# Side-chain changes in a minibinder against a Rhodobacterales aldehyde-activating protein

A tryptophan on a loop was the landmark of this site on the aldehyde-activating protein from Rhodobacterales. The binding surface also took in a second tryptophan and a pair of serines on strands, a loop carrying proline and methionine, and a helix rich in valine and methionine. Every structure and binding effect described here was predicted by computer, and none was measured.

Target sequence: MTMAGTTEGGCLCGKVRYTLATAPECYGACHCGMCRKFSGGIELGLEVPPGGITWTGEENIGTFSSSEWAERGFCKLCGSSLYWKLTAEGPMQGLLSLSAGSLDSLEGLTFNNEVYVDHMQGDHAFADNDKRNRMTEADVMAMVAAGGEAH

Starting minibinder, 88 residues: MSKIRRLASNGMRIFFMIYEQIGLDELMKLSREEIRRMLDNMYEYKLKMNIREGRIESEEEIEEFRREFEELSEWVLDLIEKIKRRRQ

Structure prediction before any mutation:
């Protein structure tokens, strides 16, 4: 058994690789339409702080400016989805939501949350969903409106 | 970056992803005061969750989280004002 895969990952073709400075502990699912189109399915993601990732083959990363403050990265050779990154200049520049499917292994990680579950397309709910924090769009918006209370 | 700064940054990541989802046109409708209130609400929620999950435990950590979140909030407000000015 190896633990090397929990800090390492990359694209399908191998031309983009990375190493994480800290092993992740959990990941979540986002069912929103942007993540669905970016990943081609349900986006599984995890946070990486600025400076927490070291790339090899970075010249093979294509980007799409998804807003004035963020870009989504993918391998321009094989199309693998890799990240959402905050690009706005400042103290959080480089903060990532890393596509968890790009890790070499998810072994040991906890799937502990889902967001925008009311945007789910089709009948493909994850097993054991009563064991995860699950938020609708309204729950997400209530986080900022009602002092963080979910509806 | 410190553990507490990372926790505050996570809250801000969620804020940015919310507004990417709803769009710039909706952001333009909000006043600075309204956005501040949203950030304050996010602060309270994230503090509660971080305490409940054991990621923030001491009074020193709570105060550090407050300071870090406040600093990031001011930066977010200033960034949004810059974006609004360029849009206009």
């Amino acid at each position: 058994m190896t633990m090397a895969g929990t800090t390492e990952g990359g694209c399908l073709c191998g031309k983009v690789r990375y190493t994480l400075a800290t092993a992740p502990e959990c990941y979540g699912a986002c069912h929103c339409g942007m993540c669905r189109k970016f990943s081609g399915g349900i986006e599984l993601g995890l946070e990486v702080p600025p400076g927490g990732i070291t790339w090899t083959g970075e010249e093979n990363i294509g980007t799409f400016s998804s807003s004035e403050w963020a870009e989504r990265g993918f391998c321009k050779l094989c199309g693998s989805s890799l990240y959402w990154k905050l690009t706005a200049e400042g103290p959080m520049q480089g903060l990532l939501s890393l596509s968890a499917g790009s890790l070499d292994s998810l072994e040991g990680l906890t799937f502990n949350n889902e967001v925008y579950v009311d945007h789910m397309q089709g009948d493909h709910a994850f097993a054991d969903n009563d064991k995860r924090n699950r938020m609708t769009e309204a729950d997400v918006m209530a986080m900022v409106a009602a002092g963080g209370e979910a509806h | 970056m410190s553990k507490i700064r990372r926790l505050a940054s996570n809250g801000m990541r969620i804020f940015f992803m919310i507004y990417e989802q709803i769009g710039l046109d909706e952001l333009m409708k909000l006043s600075r005061e309204e956005i501040r209130r949203m950030l304050d609400n996010m602060y309270e929620y994230k503090l509660k969750m971080n305490i409940r999950e054991g990621r923030i435990e001491s009074e020193e950590e709570i105060e550090e989280f407050r300071r870090e979140f406040e600093e990031l909030s001011e930066w977010v407000l200033d960034l949004i004002e810059k974006i609004k000015r360029r849009r206009q």

The binder's first helix supplied much of the interface, meeting both target tryptophans, W69 on the loop and W84 on the strand. Its third helix lay against the target helix around V144, while its fourth covered the target loop from A88 to M92. Each mutant was built on the running best and compared with it, beginning with the starting design.

## I18→V

With I18→V, the predicted affinity of the binder for the target stayed where it was. The isoleucine, in helix 1, had rested against target V140 and M141. Valine, one carbon smaller, kept M141 and let go of V140, so the extra reach seemed dispensable. The change was not kept.

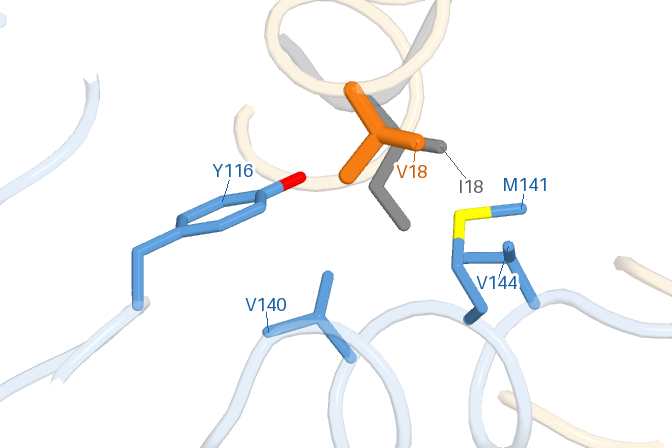
I18→V, with the old side chain in gray, the new one in orange, and target Y116, V140, M141 and V144 in blue. Dashes in these pictures mark polar contacts in a single prediction; the discussion ignores those that don't recur across predictions.

## M1→I

The effect of M1→I on computed binding, judged against the running best, was neutral. The binder's first residue sat in a loop and touched target P50, whereas isoleucine found no lasting partner. Chain ends are often mobile, which may be why this contact counted for little.

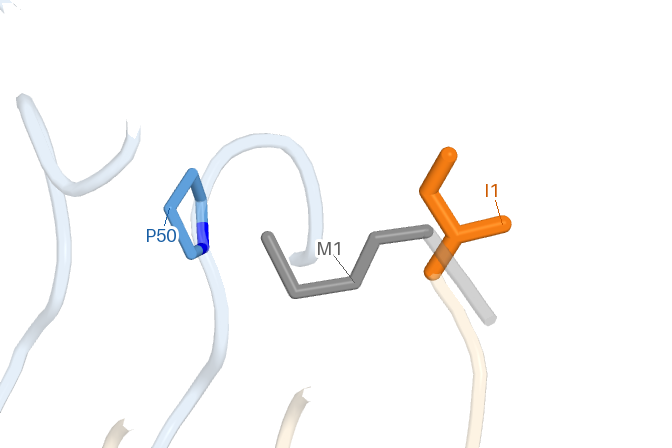
M1→I beside target P50.

## R86→H

R86→H on the target: a probable wash, by the prediction. The arginine in helix 4 had formed a salt bridge with target E68, and the shorter, mostly uncharged histidine did not replace it. Water competes well for exposed charges, so that ion pair may have been worth little.

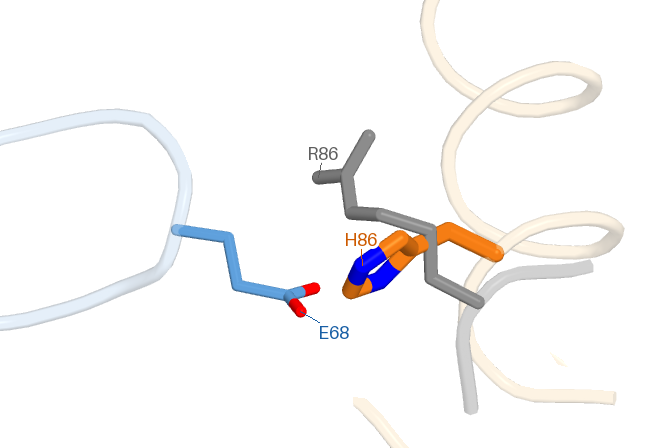
R86→H beside target E68.

## W75→L

So here was the deal with the W75→L mutant: it was predicted to bind the target worse. From helix 4, the tryptophan had spread across target L86 and the loop from A88 to M92, and had hydrogen-bonded to the backbone of E89. Leucine reached only P91, and nearby binder L72 lost its own contact with that proline.

Being hydrophobic was apparently not enough. An indole offers a broad, flat face and an NH donor, and leucine has neither. W75 stayed.

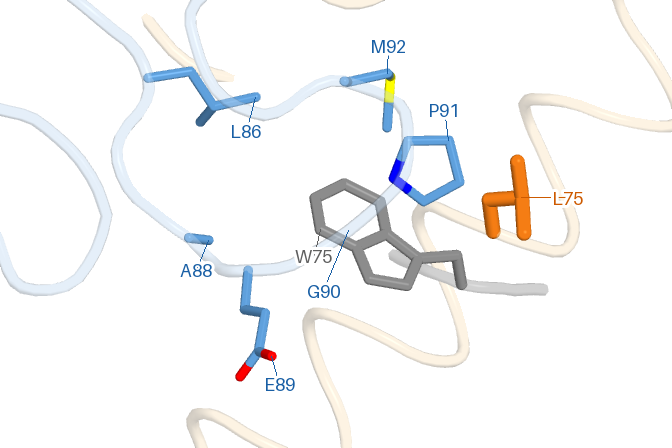
W75→L against target L86 and the loop from A88 to M92.

## R13→N

The binder was altered by R13→N, and its modelled grip on the target loosened. The arginine in helix 1 had lain against target W84 and L95. Asparagine kept both and added E47 and S97, but binder M12 came away from target M92, and binder M1 from target P50. One reading is that fitting a short polar residue here shifted the helix at its neighbors' expense.

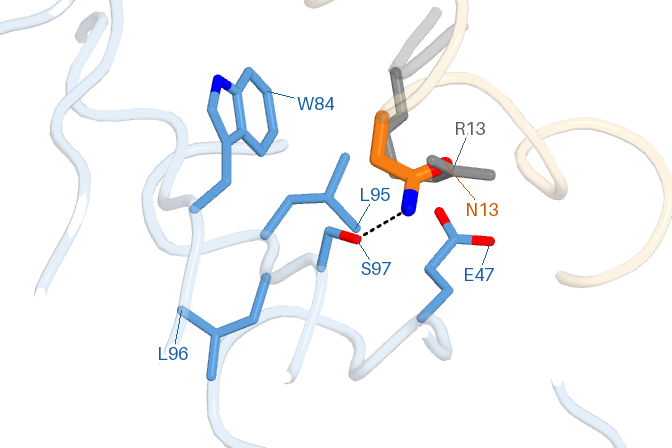
R13→N among target E47, W84, L95 and S97.

## R13→Q

With R13→Q, the expected affinity held level. Glutamine met target W84 and L95 just as arginine had, which suggested that the positive charge was optional. It has one more methylene than asparagine and may better imitate the aliphatic stem of arginine. With nothing gained, the running best retained R13.

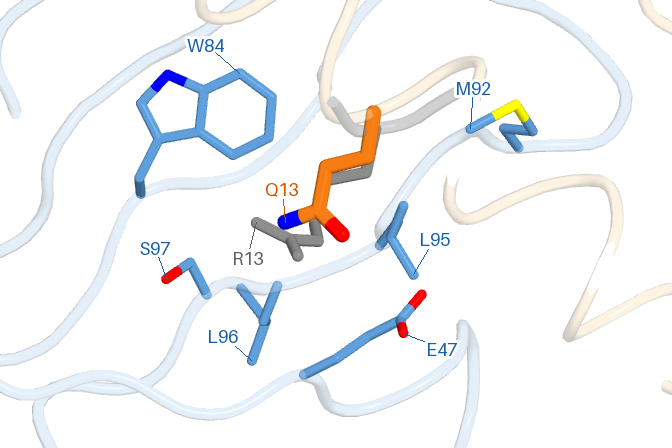
R13→Q with target E47, W84, M92, L95 and S97.

## R13→E

The predicted effect of R13→E on binding was a reduction. Glutamate still touched target W84 and L95, but it brought a negative charge close to target E47. Since glutamine has nearly the same shape and was tolerated, repulsion was the likeliest explanation. Taken together, the substitutions pointed to a position that needed some length and no acid.

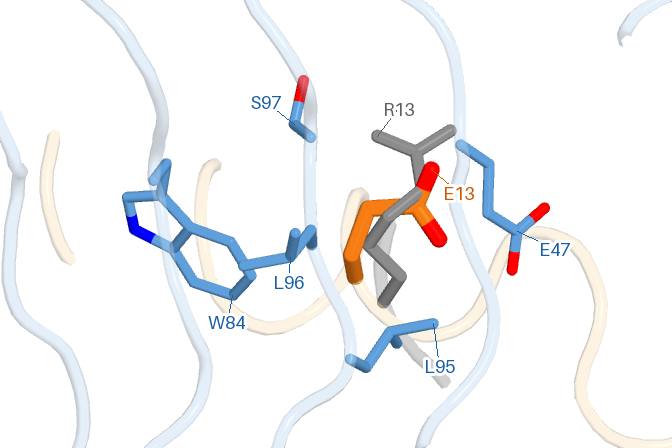
R13→E near target E47, W84 and L95.

## E20→V

E20→V on the target: probable impairment, as modelled. The glutamate in helix 1 had sat against target M34, hydrogen-bonded to S66, S67, the S67 backbone and W84, and formed a salt bridge with R72. Valine cannot accept side-chain hydrogen bonds, and it merely leaned on target W69.

The disturbance spread, as binder F16 lost its backbone hydrogen bond to W69 and binder L27 lost contact with that same tryptophan. The carboxylate probably helped to seat this whole part of the binder.

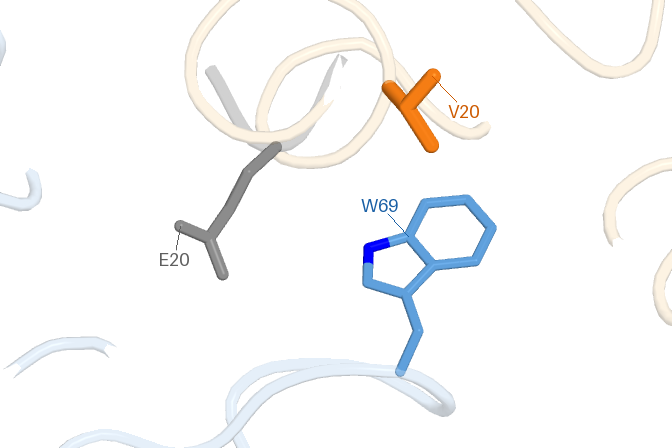
E20→V near target W69, with the old binder laid onto the new pose.

## N41→M

The story with the N41→M mutant was that it bound worse in the prediction. The asparagine in helix 3 had nestled against target V144 and A145 and hydrogen-bonded to their backbone, right where the target helix ends. Methionine touched only target A146. The last turn of a helix leaves backbone carbonyls without their usual partners, so an amide plausibly served there in a way that a nonpolar chain could not.

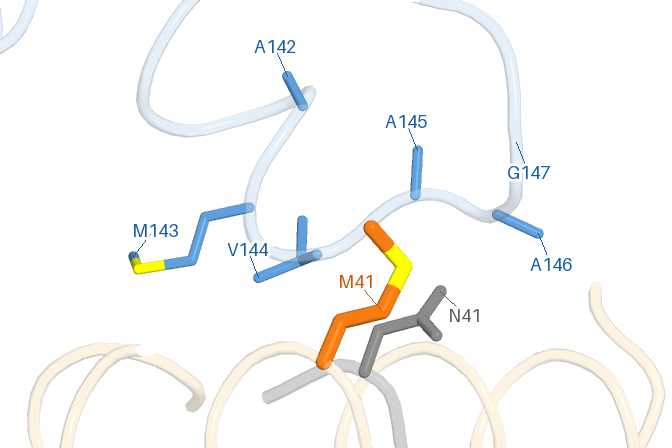
N41→M along the target segment from A142 to G147.

## E20→Y

The change E20→Y loosened the binder's computed hold on the target. Tyrosine stayed in the glutamate's neighborhood, touching target M34, S66 and R72 and hydrogen-bonding to R72. However, the hydrogen bonds to target S66, S67 and W84 were gone. A single hydroxyl on a bulky ring seemed a poor substitute for a compact carboxylate that could accept from several donors at once, and E20 remained.

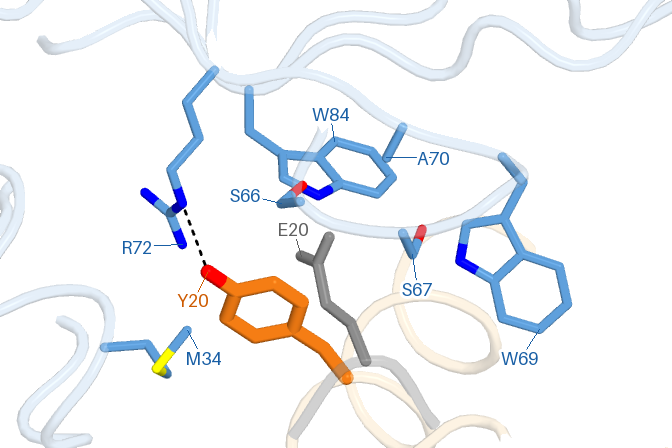
E20→Y among target M34, S66, S67, R72 and W84.

## M42→V

With M42→V, the modelled affinity was about the same. This helix 3 position traded a contact with target V144 for one with the adjacent M143. Some helix 1 contacts came and went as well, with no net effect. The hydrophobic patch appeared to accept either side chain, and the starting design was still the running best.

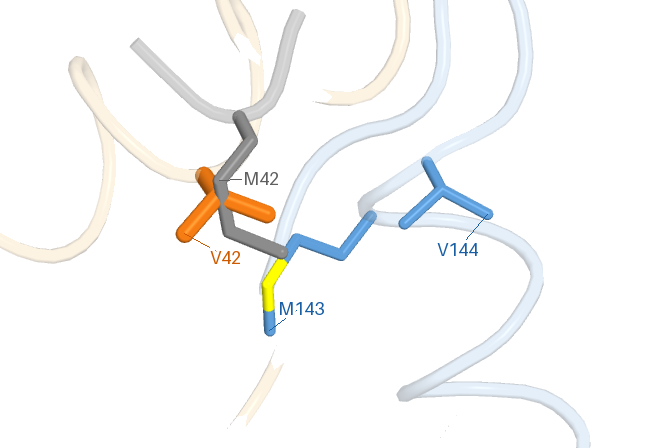
M42→V beside target M143 and V144.

## S9→M

The effect of S9→M on predicted binding, judged against the running best, was an improvement. The serine in helix 1 had only grazed target M92 and L95. Methionine settled against target P50 and M92, presumably because a long, flexible, nonpolar chain could cover surface that serine left open.

Binder M1 gave up its contact with P50, and binder E20 lost its salt bridge to target R72, so neither looked essential. M9 was carried forward in the new running best.

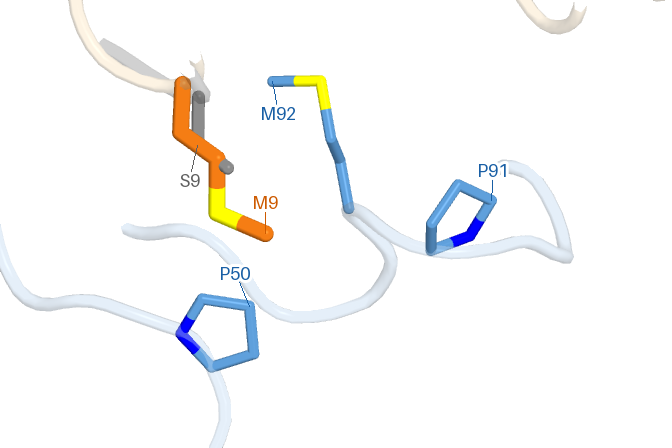
S9→M with target P50, P91 and M92.

## I14→Q

I14→Q on the target: probable improvement, according to the calculation. Both side chains at this helix 1 position only brushed target M143. Elsewhere, binder M9 picked up target L95 and binder I18 lost target M141. Those small shifts did not clearly explain the gain. Q14 joined M9 in the running best.

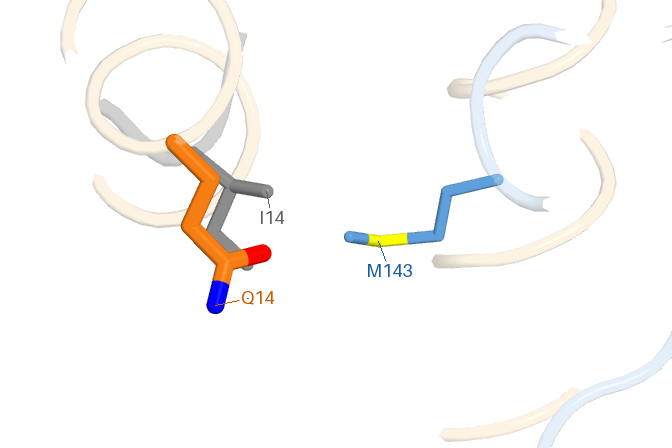
I14→Q beside target M143.

## M9→S

Here was the deal with the M9→S mutant: it was expected to bind worse. Methionine had been lodged against target P50, M92 and L95, while the restored serine made only glancing contact with E47, M92 and L95. Binder M1 returned to P50 without making up the difference. The reversal supported the value of nonpolar bulk here even with Q14 present, and M9 was retained.

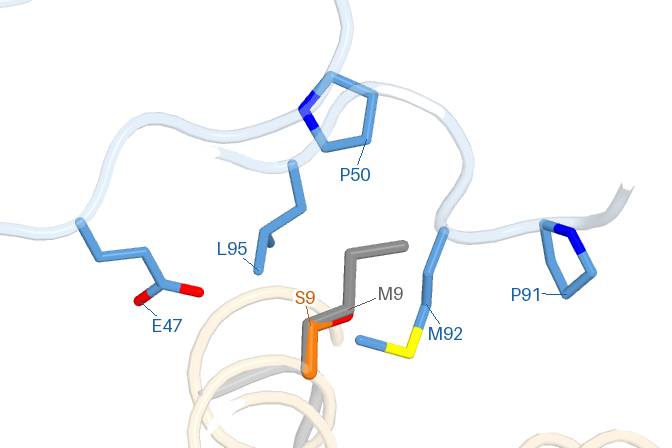
M9→S among target E47, P50, M92 and L95.

## R5→I

The binder was altered by R5→I, which left its predicted grip as it was. The arginine, early in helix 1, had just skimmed target P91, and isoleucine made no consistent contact. A greasier side chain probably had nothing within reach to bury against, so the change was dropped.

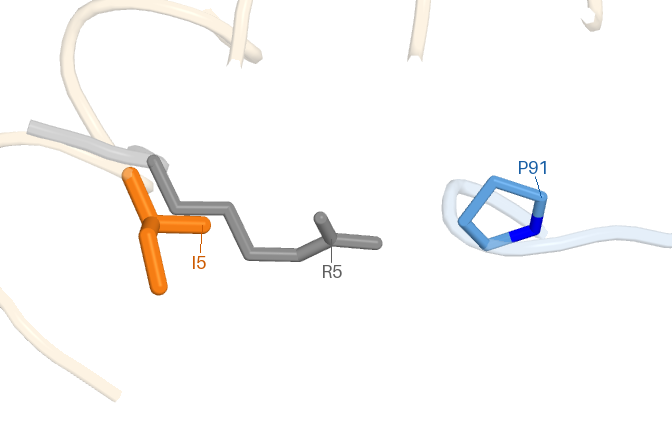
R5→I near target P91.

## K48→R

With K48→R, the computed affinity was essentially unmoved. Neither residue at this helix 3 position engaged the target in a sustained way. The swap also preserved the positive charge, leaving little for the interface to respond to. K48 stayed.

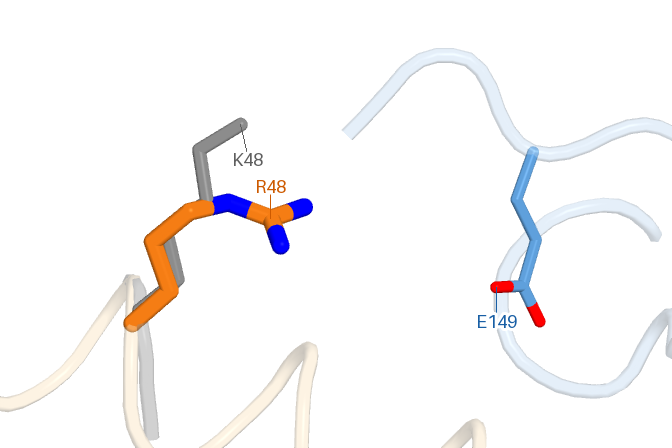
K48→R with target E149.

## Y45→W

The modelled effect of Y45→W on binding was neutral. The tyrosine in helix 3 had rested on target M143, and the larger tryptophan reached M135 too. Binder N41 gained a hydrogen bond to the backbone of target A142, while binder E20 lost one to target S67. Gains and losses may have cancelled, and the running best kept its tyrosine.

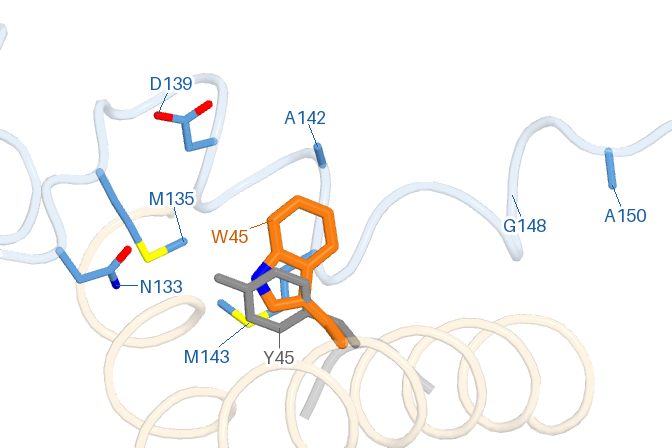
Y45→W with target M135, A142, M143 and their neighbors.

## M38→L

M38→L on the target: probable improvement in predicted binding. In helix 3, both methionine and leucine sat against target V144. With leucine, binder F15 also reached V144 and binder E20 hydrogen-bonded to the backbone of target S67, although E20 lost touch with target W69 and binder N41 lost its bond to the backbone of target A145.

Leucine is branched, less flexible than methionine and comfortable in helices, so it may have organized the surrounding side chains better. L38 was carried forward with M9 and Q14.

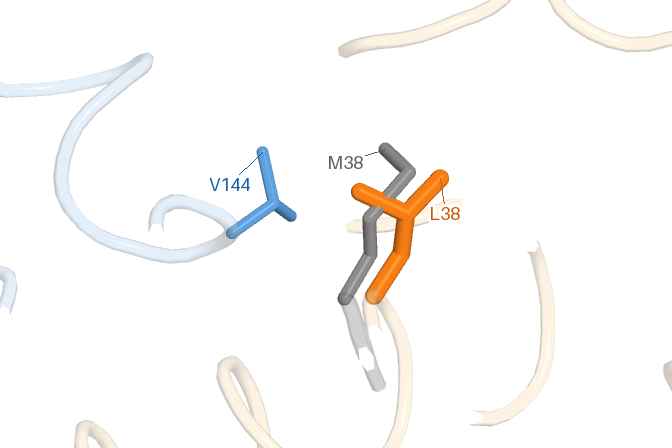
M38→L against target V144.

## E68→D

As for the E68→D mutant, it was predicted to bind about the same. This was the binder's own E68, in helix 4, which happens to share a name with a target residue. Neither acid made regular contact with the target, so shortening the side chain presumably went unnoticed at the interface. The change was not kept.

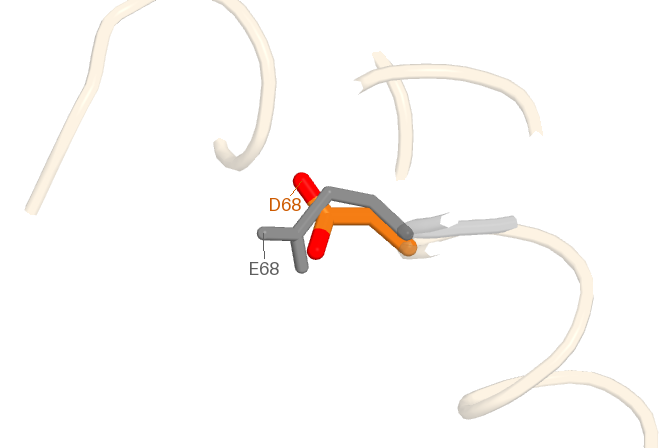
E68→D on the binder, with no target residue close enough to be drawn.

## The final design and what the target wanted

The overall best combined S9→M, I14→Q and M38→L. It was predicted to bind far better than the starting design, and its interface was modelled with confidence.

Final sequence: MSKIRRLAMNGMRQFFMIYEQIGLDELMKLSREEIRRLLDNMYEYKLKMNIREGRIESEEEIEEFRREFEELSEWVLDLIEKIKRRRQ

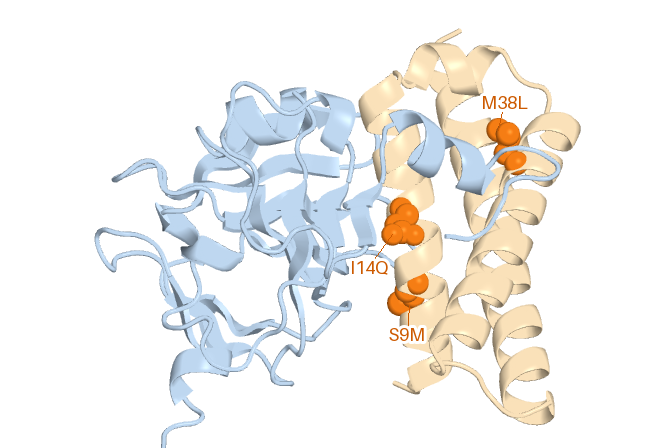
The whole final complex, with the target in pale blue, the binder in pale orange, and the side chains that differ from the start as orange spheres.

The predictions favored a binder anchored by glutamate at 20, facing target S66, S67 and W84, by tryptophan at 75, covering the target loop from A88 to M92, and by asparagine at 41, bonding to the end of the target helix. Around the landmark W69, the final design placed binder F16, Y19, L24, L27 and I83, though none of these was varied.

Beyond the anchors, the predictions favored a long nonpolar side chain at binder position 9, against target P50, M92 and L95, and leucine over methionine at 38, against target V144. They also preferred glutamine to isoleucine at 14, for reasons the contacts left open. At 13, arginine and glutamine served about equally.

The things to avoid, as modelled, were an acid or a short amide at binder position 13, serine at 9, leucine in place of the indole at 75, and replacements that gave up the hydrogen-bonding patterns at 20 or 41. The changes tried at binder positions 1, 5, 18, 42, 45, 48, 68 and 86 made little predicted difference, so those looked like the places with the most freedom.